Substitutions in an antibody Fv against an aromatic alcohol reductase

Target sequence: MDNRKIDLSDMLVLGAGQLGMAVLRALAPRVRAANELLTVLVAPQMVNNPSEQDRANLAELKALGLEIMGFDLGADENALADLFKRYRTVVNCTGFVAVRGRN

Starting antibody, VH and VL: VH: QVQLQESGPGLVKPSETLSVTCTVSGGSISYIIYYWGWIRQPPGKGLEWIGSISQSGSTNYNPSLKSRVTISVDTSKNQFSLKLSSVTAADTAVYYCARGFGIITGTQEQSRLSRFEHWGQGTLVTVSS VL: DIQMTQSPSTLSASVGDSVTITCRASQSIGLYLAWYQQKPGKAPKLLIYKAKRLESGVPSRFSGSGSGTEFTLTISSLQPDDFATYYCQQGISDPLTFGQGTKLEIK

The target was an aromatic alcohol reductase from Pseudomonadota, possibly a single domain of it. All structures and binding effects described here were predicted by computer, and none was measured in a laboratory. Numbering runs sequentially along each chain rather than following an antibody scheme. Antibody residues are marked VH or VL, and unmarked residues belong to the target.

The site centred on a strand running from E67 to F71 and a neighbouring helix carrying A79, D82, L83 and R86. In the starting model, CDR-H1 and CDR-H3 covered this surface, with VH I33 and VH F101 resting on M69 and L83. VL met an acidic flank made of D10, E36 and E67, around the nonpolar L37. Each design was made from, and compared with, the best one so far, called the baseline.

VL K50Y was predicted to leave the stability of the complex about the same, and the baseline was kept. This CDR-L2 lysine had lain against L37 and formed a salt bridge with E67. Tyrosine preserved only the L37 contact, and a salt bridge between VH R99 and D82 also disappeared. Exposed ion pairs often contribute little because their partners must shed water to meet, which may explain the tolerance.

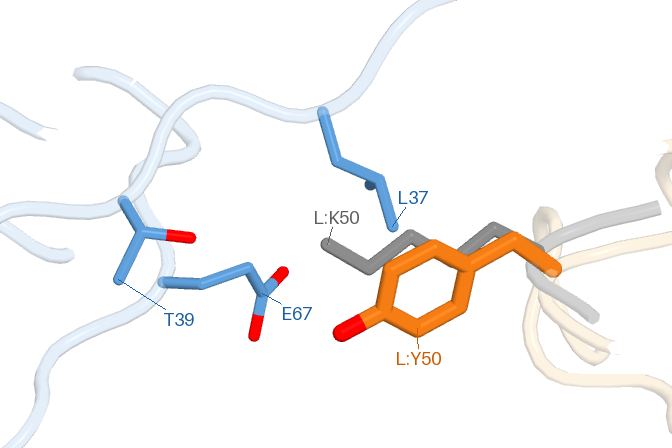
VL K50Y beside L37, T39 and E67, with the old side chain in gray, the new one in orange and target residues in blue. Dashes in these pictures mark polar contacts in a single prediction; only those that persist from model to model count as bonds in the text.

VH I104M, in CDR-H3, also made no appreciable difference to predicted stability and was not retained. Isoleucine had touched V47 and I68 while its backbone hydrogen-bonded to that of I68. Methionine gave up V47 but kept both interactions with I68, so another nonpolar side chain apparently served about as well.

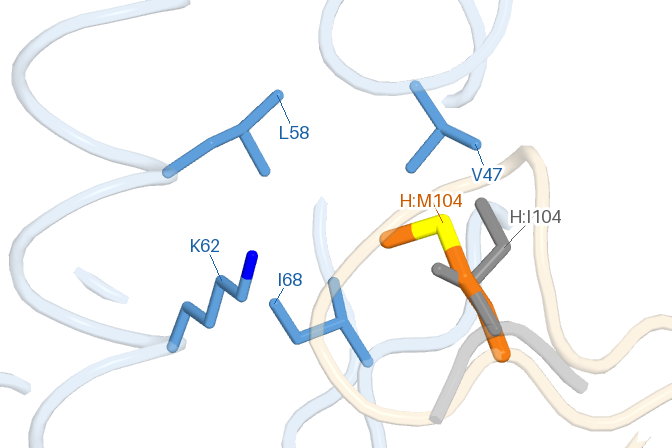
VH I104M with V47, L58, K62 and I68.

With VH Y31M, the prediction was again essentially unchanged, as was the baseline. The CDR-H1 tyrosine had rested on D76 and A79, whereas methionine lay on A79 and D82. Elsewhere, VH I104 lost its V47 contact and its backbone bond to I68. An aromatic ring seemed dispensable at VH 31.

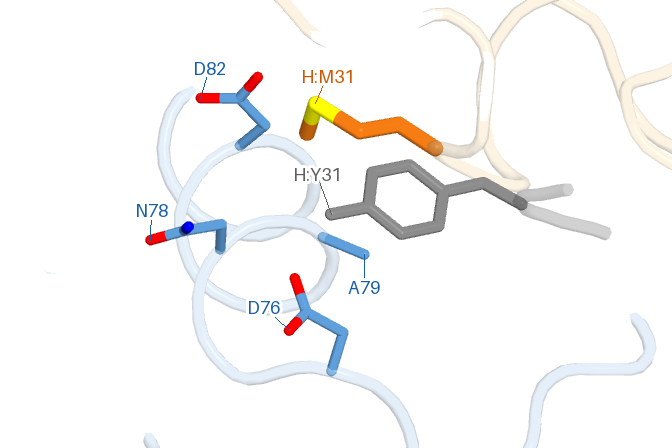
VH Y31M with D76, N78, A79 and D82.

VH E109Q was predicted neither to stabilize nor to destabilize the complex, and was set aside. The CDR-H3 glutamate had only grazed K62, and glutamine found no lasting partner. In this baseline there was probably little attraction to lose by removing the charge.

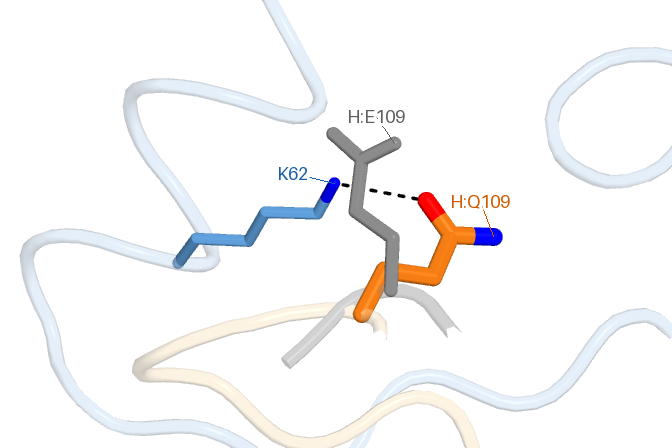
VH E109Q near K62.

VH E117G was predicted to destabilize the complex severely and was rejected. This CDR-H3 glutamate had formed a salt bridge with R86, and with glycine no reliable binding arrangement emerged. The acid may have been especially valuable because VH R99 and VH R115 both held positive charges near R86. Glycine could also have loosened the loop, and this design could not separate the two explanations.

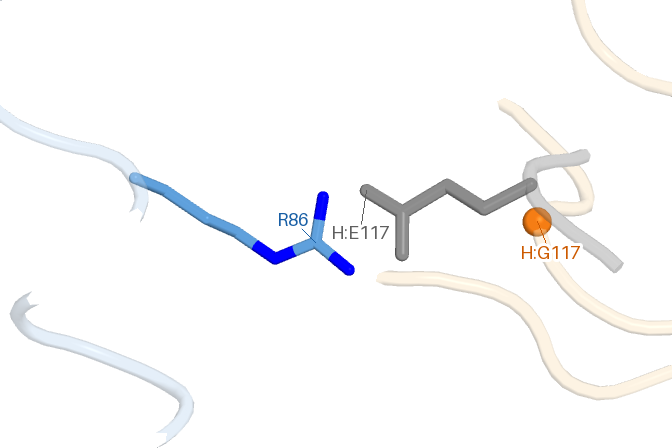
VH E117G near R86.

VL R53K was predicted to stabilize the complex and became the baseline. In CDR-L2, arginine had leaned on D10 and paired with its charge, while lysine formed salt bridges with both D10 and E36. Reaching both acids may have helped. However, VH I103 lost contact with E67, and the hydrogen bonds from VH I104 to I68 and from VL Y32 to E67 dropped out, so the contacts only partly explained the gain.

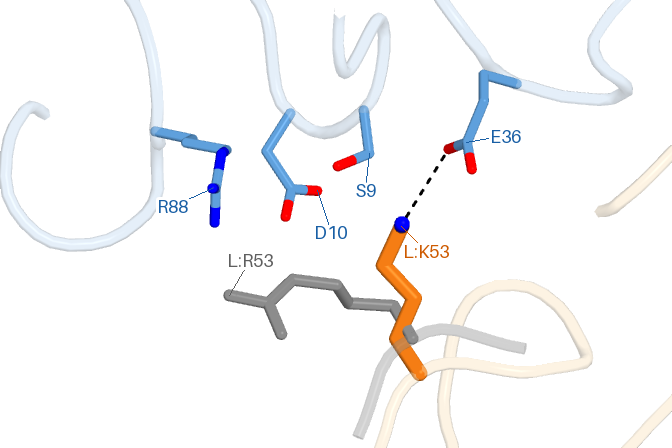
VL R53K with S9, D10, E36 and R88.

VH R115Y brought a large predicted stabilization and was carried forward alongside VL R53K. The CDR-H3 arginine had placed its positive charge close to R86. Tyrosine hardly reached R86, which suggests that the benefit came from relieving repulsion more than from new packing. The antibody also shifted on the target, taking VH R99 away from R86. VH Y31 gained contact with D76 and a hydrogen bond to N78, and VH Y34 settled on A79, although VH I32 left F71.

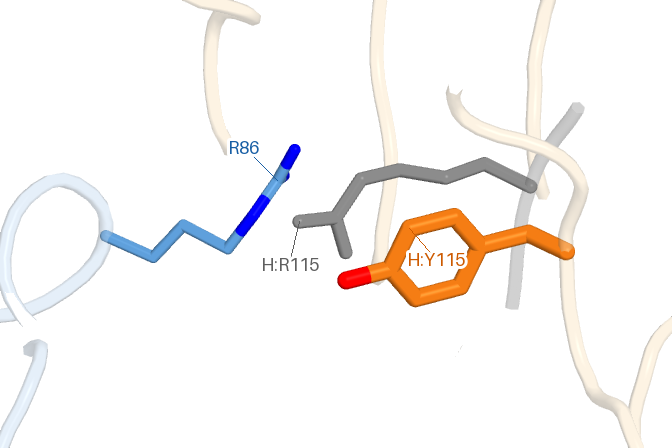
VH R115Y near R86.

The framework substitution VL Y49K was predicted to destabilize the complex greatly, so the baseline stood. Tyrosine had lain against R86, whereas lysine made no persistent contact. The antibody moved, VH R99 came near R86 again, and CDR-H1 lost contacts with P44, M69 and A79 while regaining F71. Replacing a neutral ring with a positive charge probably both removed packing and restored repulsion around R86.

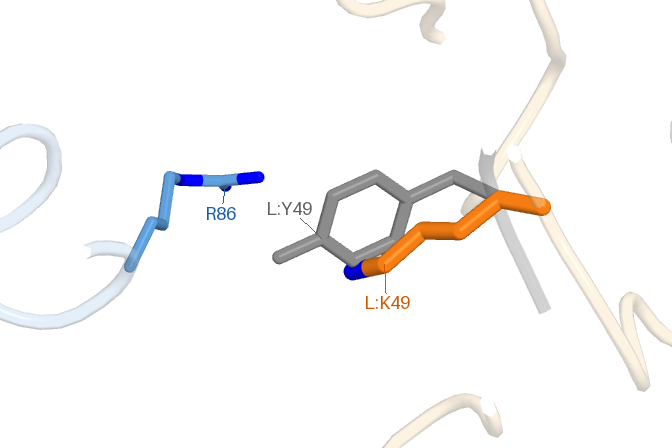
VL Y49K near R86.

VH I104R was predicted to destabilize the complex and was discarded. Isoleucine's packing on V47 and I68 and its backbone bond to I68 were all lost, with arginine forming nothing steady in their place. The binding arrangement changed, drawing VH Y31 off D76 and N78 and bringing VH R99 near R86. Since methionine had been tolerated, the likely difficulty was fitting a long, charged side chain against a nonpolar patch.

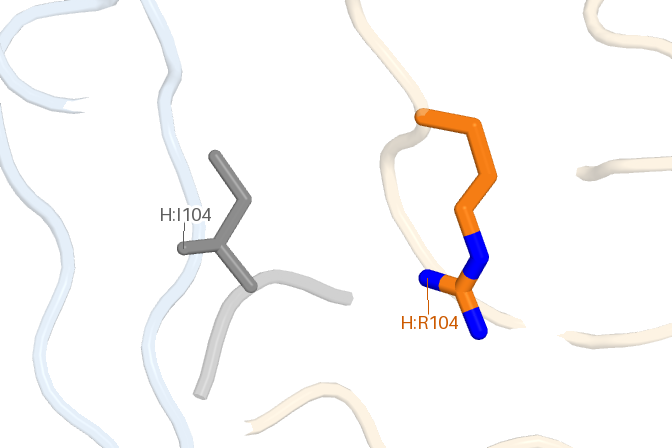
VH I104R, with the previous antibody overlaid on the new pose.

For VH S111F, the prediction was a more stable complex, and this design became the baseline. The small CDR-H3 serine had scarcely reached V47, but phenylalanine spread across V47, I68, M69 and G70. Covering this largely nonpolar surface plausibly accounted for the gain, perhaps helped by a new salt bridge between VH E109 and K62. The improvement came despite the loss of hydrogen bonds from VH Y31 to N78 and from VH Y34 to D82.

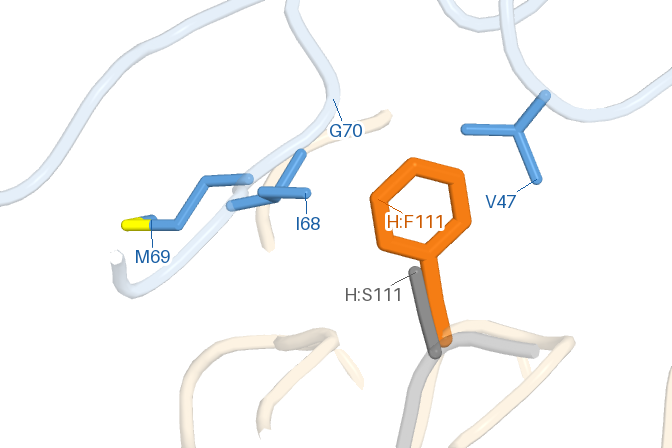
VH S111F with V47, I68, M69 and G70.

VL Y32F left predicted stability roughly where it was and was not adopted. The CDR-L1 tyrosine had touched L37 and E67 and hydrogen-bonded to E67. Phenylalanine, lacking the hydroxyl, kept only L37, and the neighbouring VL L31 lost its own contact with that leucine. As with VL K50Y, a polar link to E67 appeared expendable when the substituted residue still covered L37.

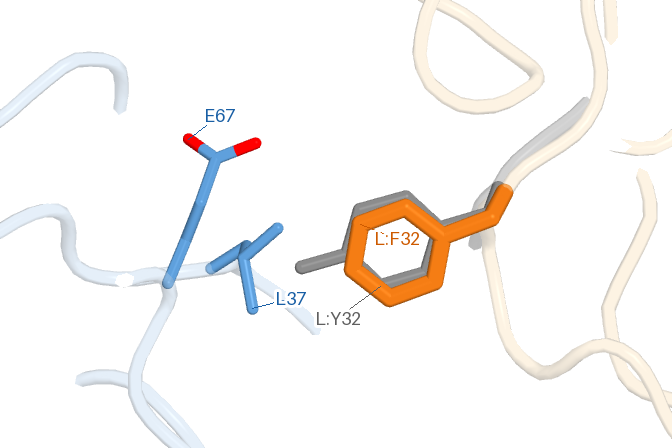
VL Y32F with L37 and E67.

VH Y31R was predicted to destabilize the complex markedly, leaving the baseline in place. Where tyrosine had rested on D76 and A79, arginine touched N78 and A79 and formed a salt bridge with D82. The antibody shifted, and although some contacts with F71 and D82 appeared, VH I32 lost P44 and its backbone hydrogen bond to D76, and VH Y34 left A79. Neutral methionine had been accepted here in an earlier baseline, so the charged group may have pulled CDR-H1 out of position. A new salt bridge was no guarantee of a better design.

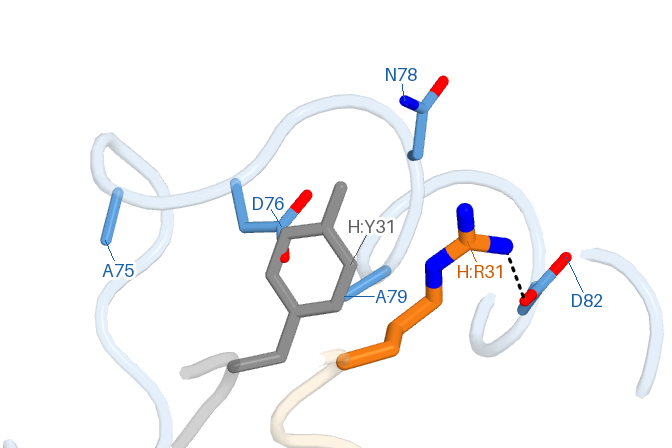
VH Y31R with A75, D76, N78, A79 and D82.

VH I104V had little effect on predicted stability, and isoleucine stayed. Valine reproduced the packing on V47 and I68 and the backbone bond to I68, while VH F111 additionally reached P44. Taken with methionine and arginine, this suggested that nonpolar character mattered more here than exact size.

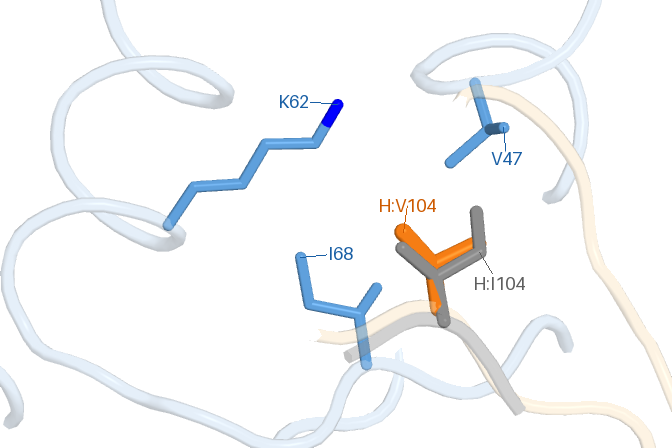
VH I104V with V47, K62 and I68.

The CDR-H3 substitution VH Q108S was likewise predicted to be neutral and was not kept. Both glutamine and serine hydrogen-bonded to K62 through their backbone, so shortening the side chain presumably removed nothing the interaction needed.

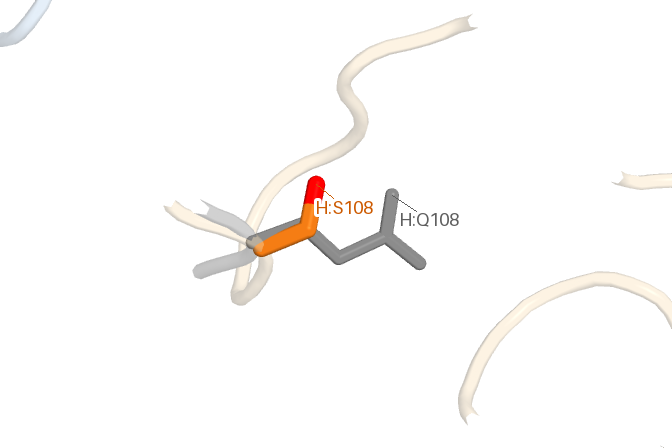
A close view of VH Q108S.

A large predicted destabilization followed VH G102D, which was rejected. This CDR-H3 glycine had lightly brushed I68, M69 and G70, and aspartate only skimmed I68 and M69. VH I32 and VH Q108 lost their backbone bonds to D76 and K62, and VH I33 left L83, although VH Y34 and VH R99 gained polar links to D82. The direct contacts explained little. Aspartate may have put an unpaired charge beside a nonpolar surface, or disturbed a loop shape that needed glycine.

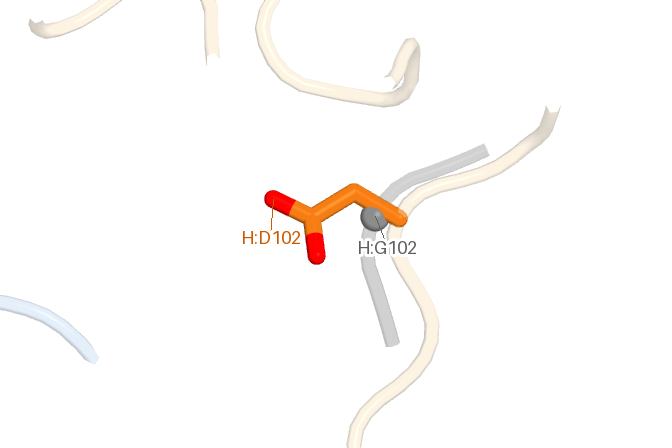
A close view of VH G102D.

The best design overall was VL R53K + VH R115Y + VH S111F. It was predicted to form a far more stable complex than the starting antibody, and its interface was modelled with confidence.

Final antibody, VH and VL: VH: QVQLQESGPGLVKPSETLSVTCTVSGGSISYIIYYWGWIRQPPGKGLEWIGSISQSGSTNYNPSLKSRVTISVDTSKNQFSLKLSSVTAADTAVYYCARGFGIITGTQEQFRLSYFEHWGQGTLVTVSS VL: DIQMTQSPSTLSASVGDSVTITCRASQSIGLYLAWYQQKPGKAPKLLIYKAKKLESGVPSRFSGSGSGTEFTLTISSLQPDDFATYYCQQGISDPLTFGQGTKLEIK

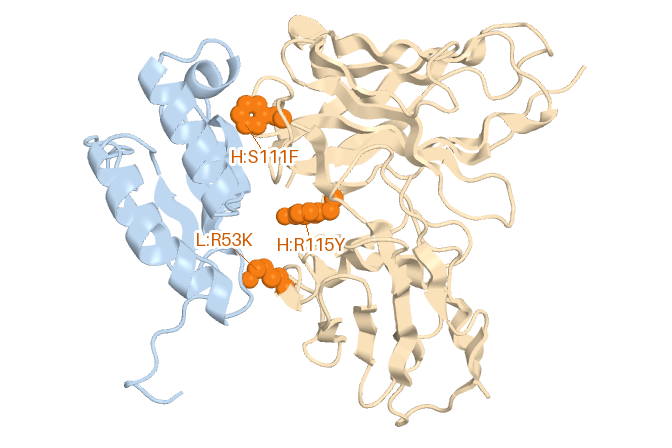
The whole final complex, with the target in pale blue, the antibody in pale orange and side chains that differ from the start as orange spheres.

Against this target, the predictions favored nonpolar coverage of the strand and helix. VH I33 and VH F101 covered M69, F71, A79 and L83 between them, though neither was varied. VH 111 did better with a large aromatic ring than with serine, and VH 104 accepted isoleucine, valine or methionine, each with a backbone bond to I68. Around R86, the preferred arrangement was an acid at VH 117 and neutral tyrosines at VH 115 and VL 49. On the acidic flank, lysine was favored at VL 53, although only its D10 salt bridge persisted in the final model, where VL K52 paired with E36. The polar links from VL 32 and VL 50 to E67 were individually dispensable, as were the particular side chains at VH 108 and, before it paired with K62, VH 109. The predictions argued against adding positive charge near R86, removing the VH 117 acid, placing arginine at VH 31 or VH 104, and replacing VH G102 with aspartate.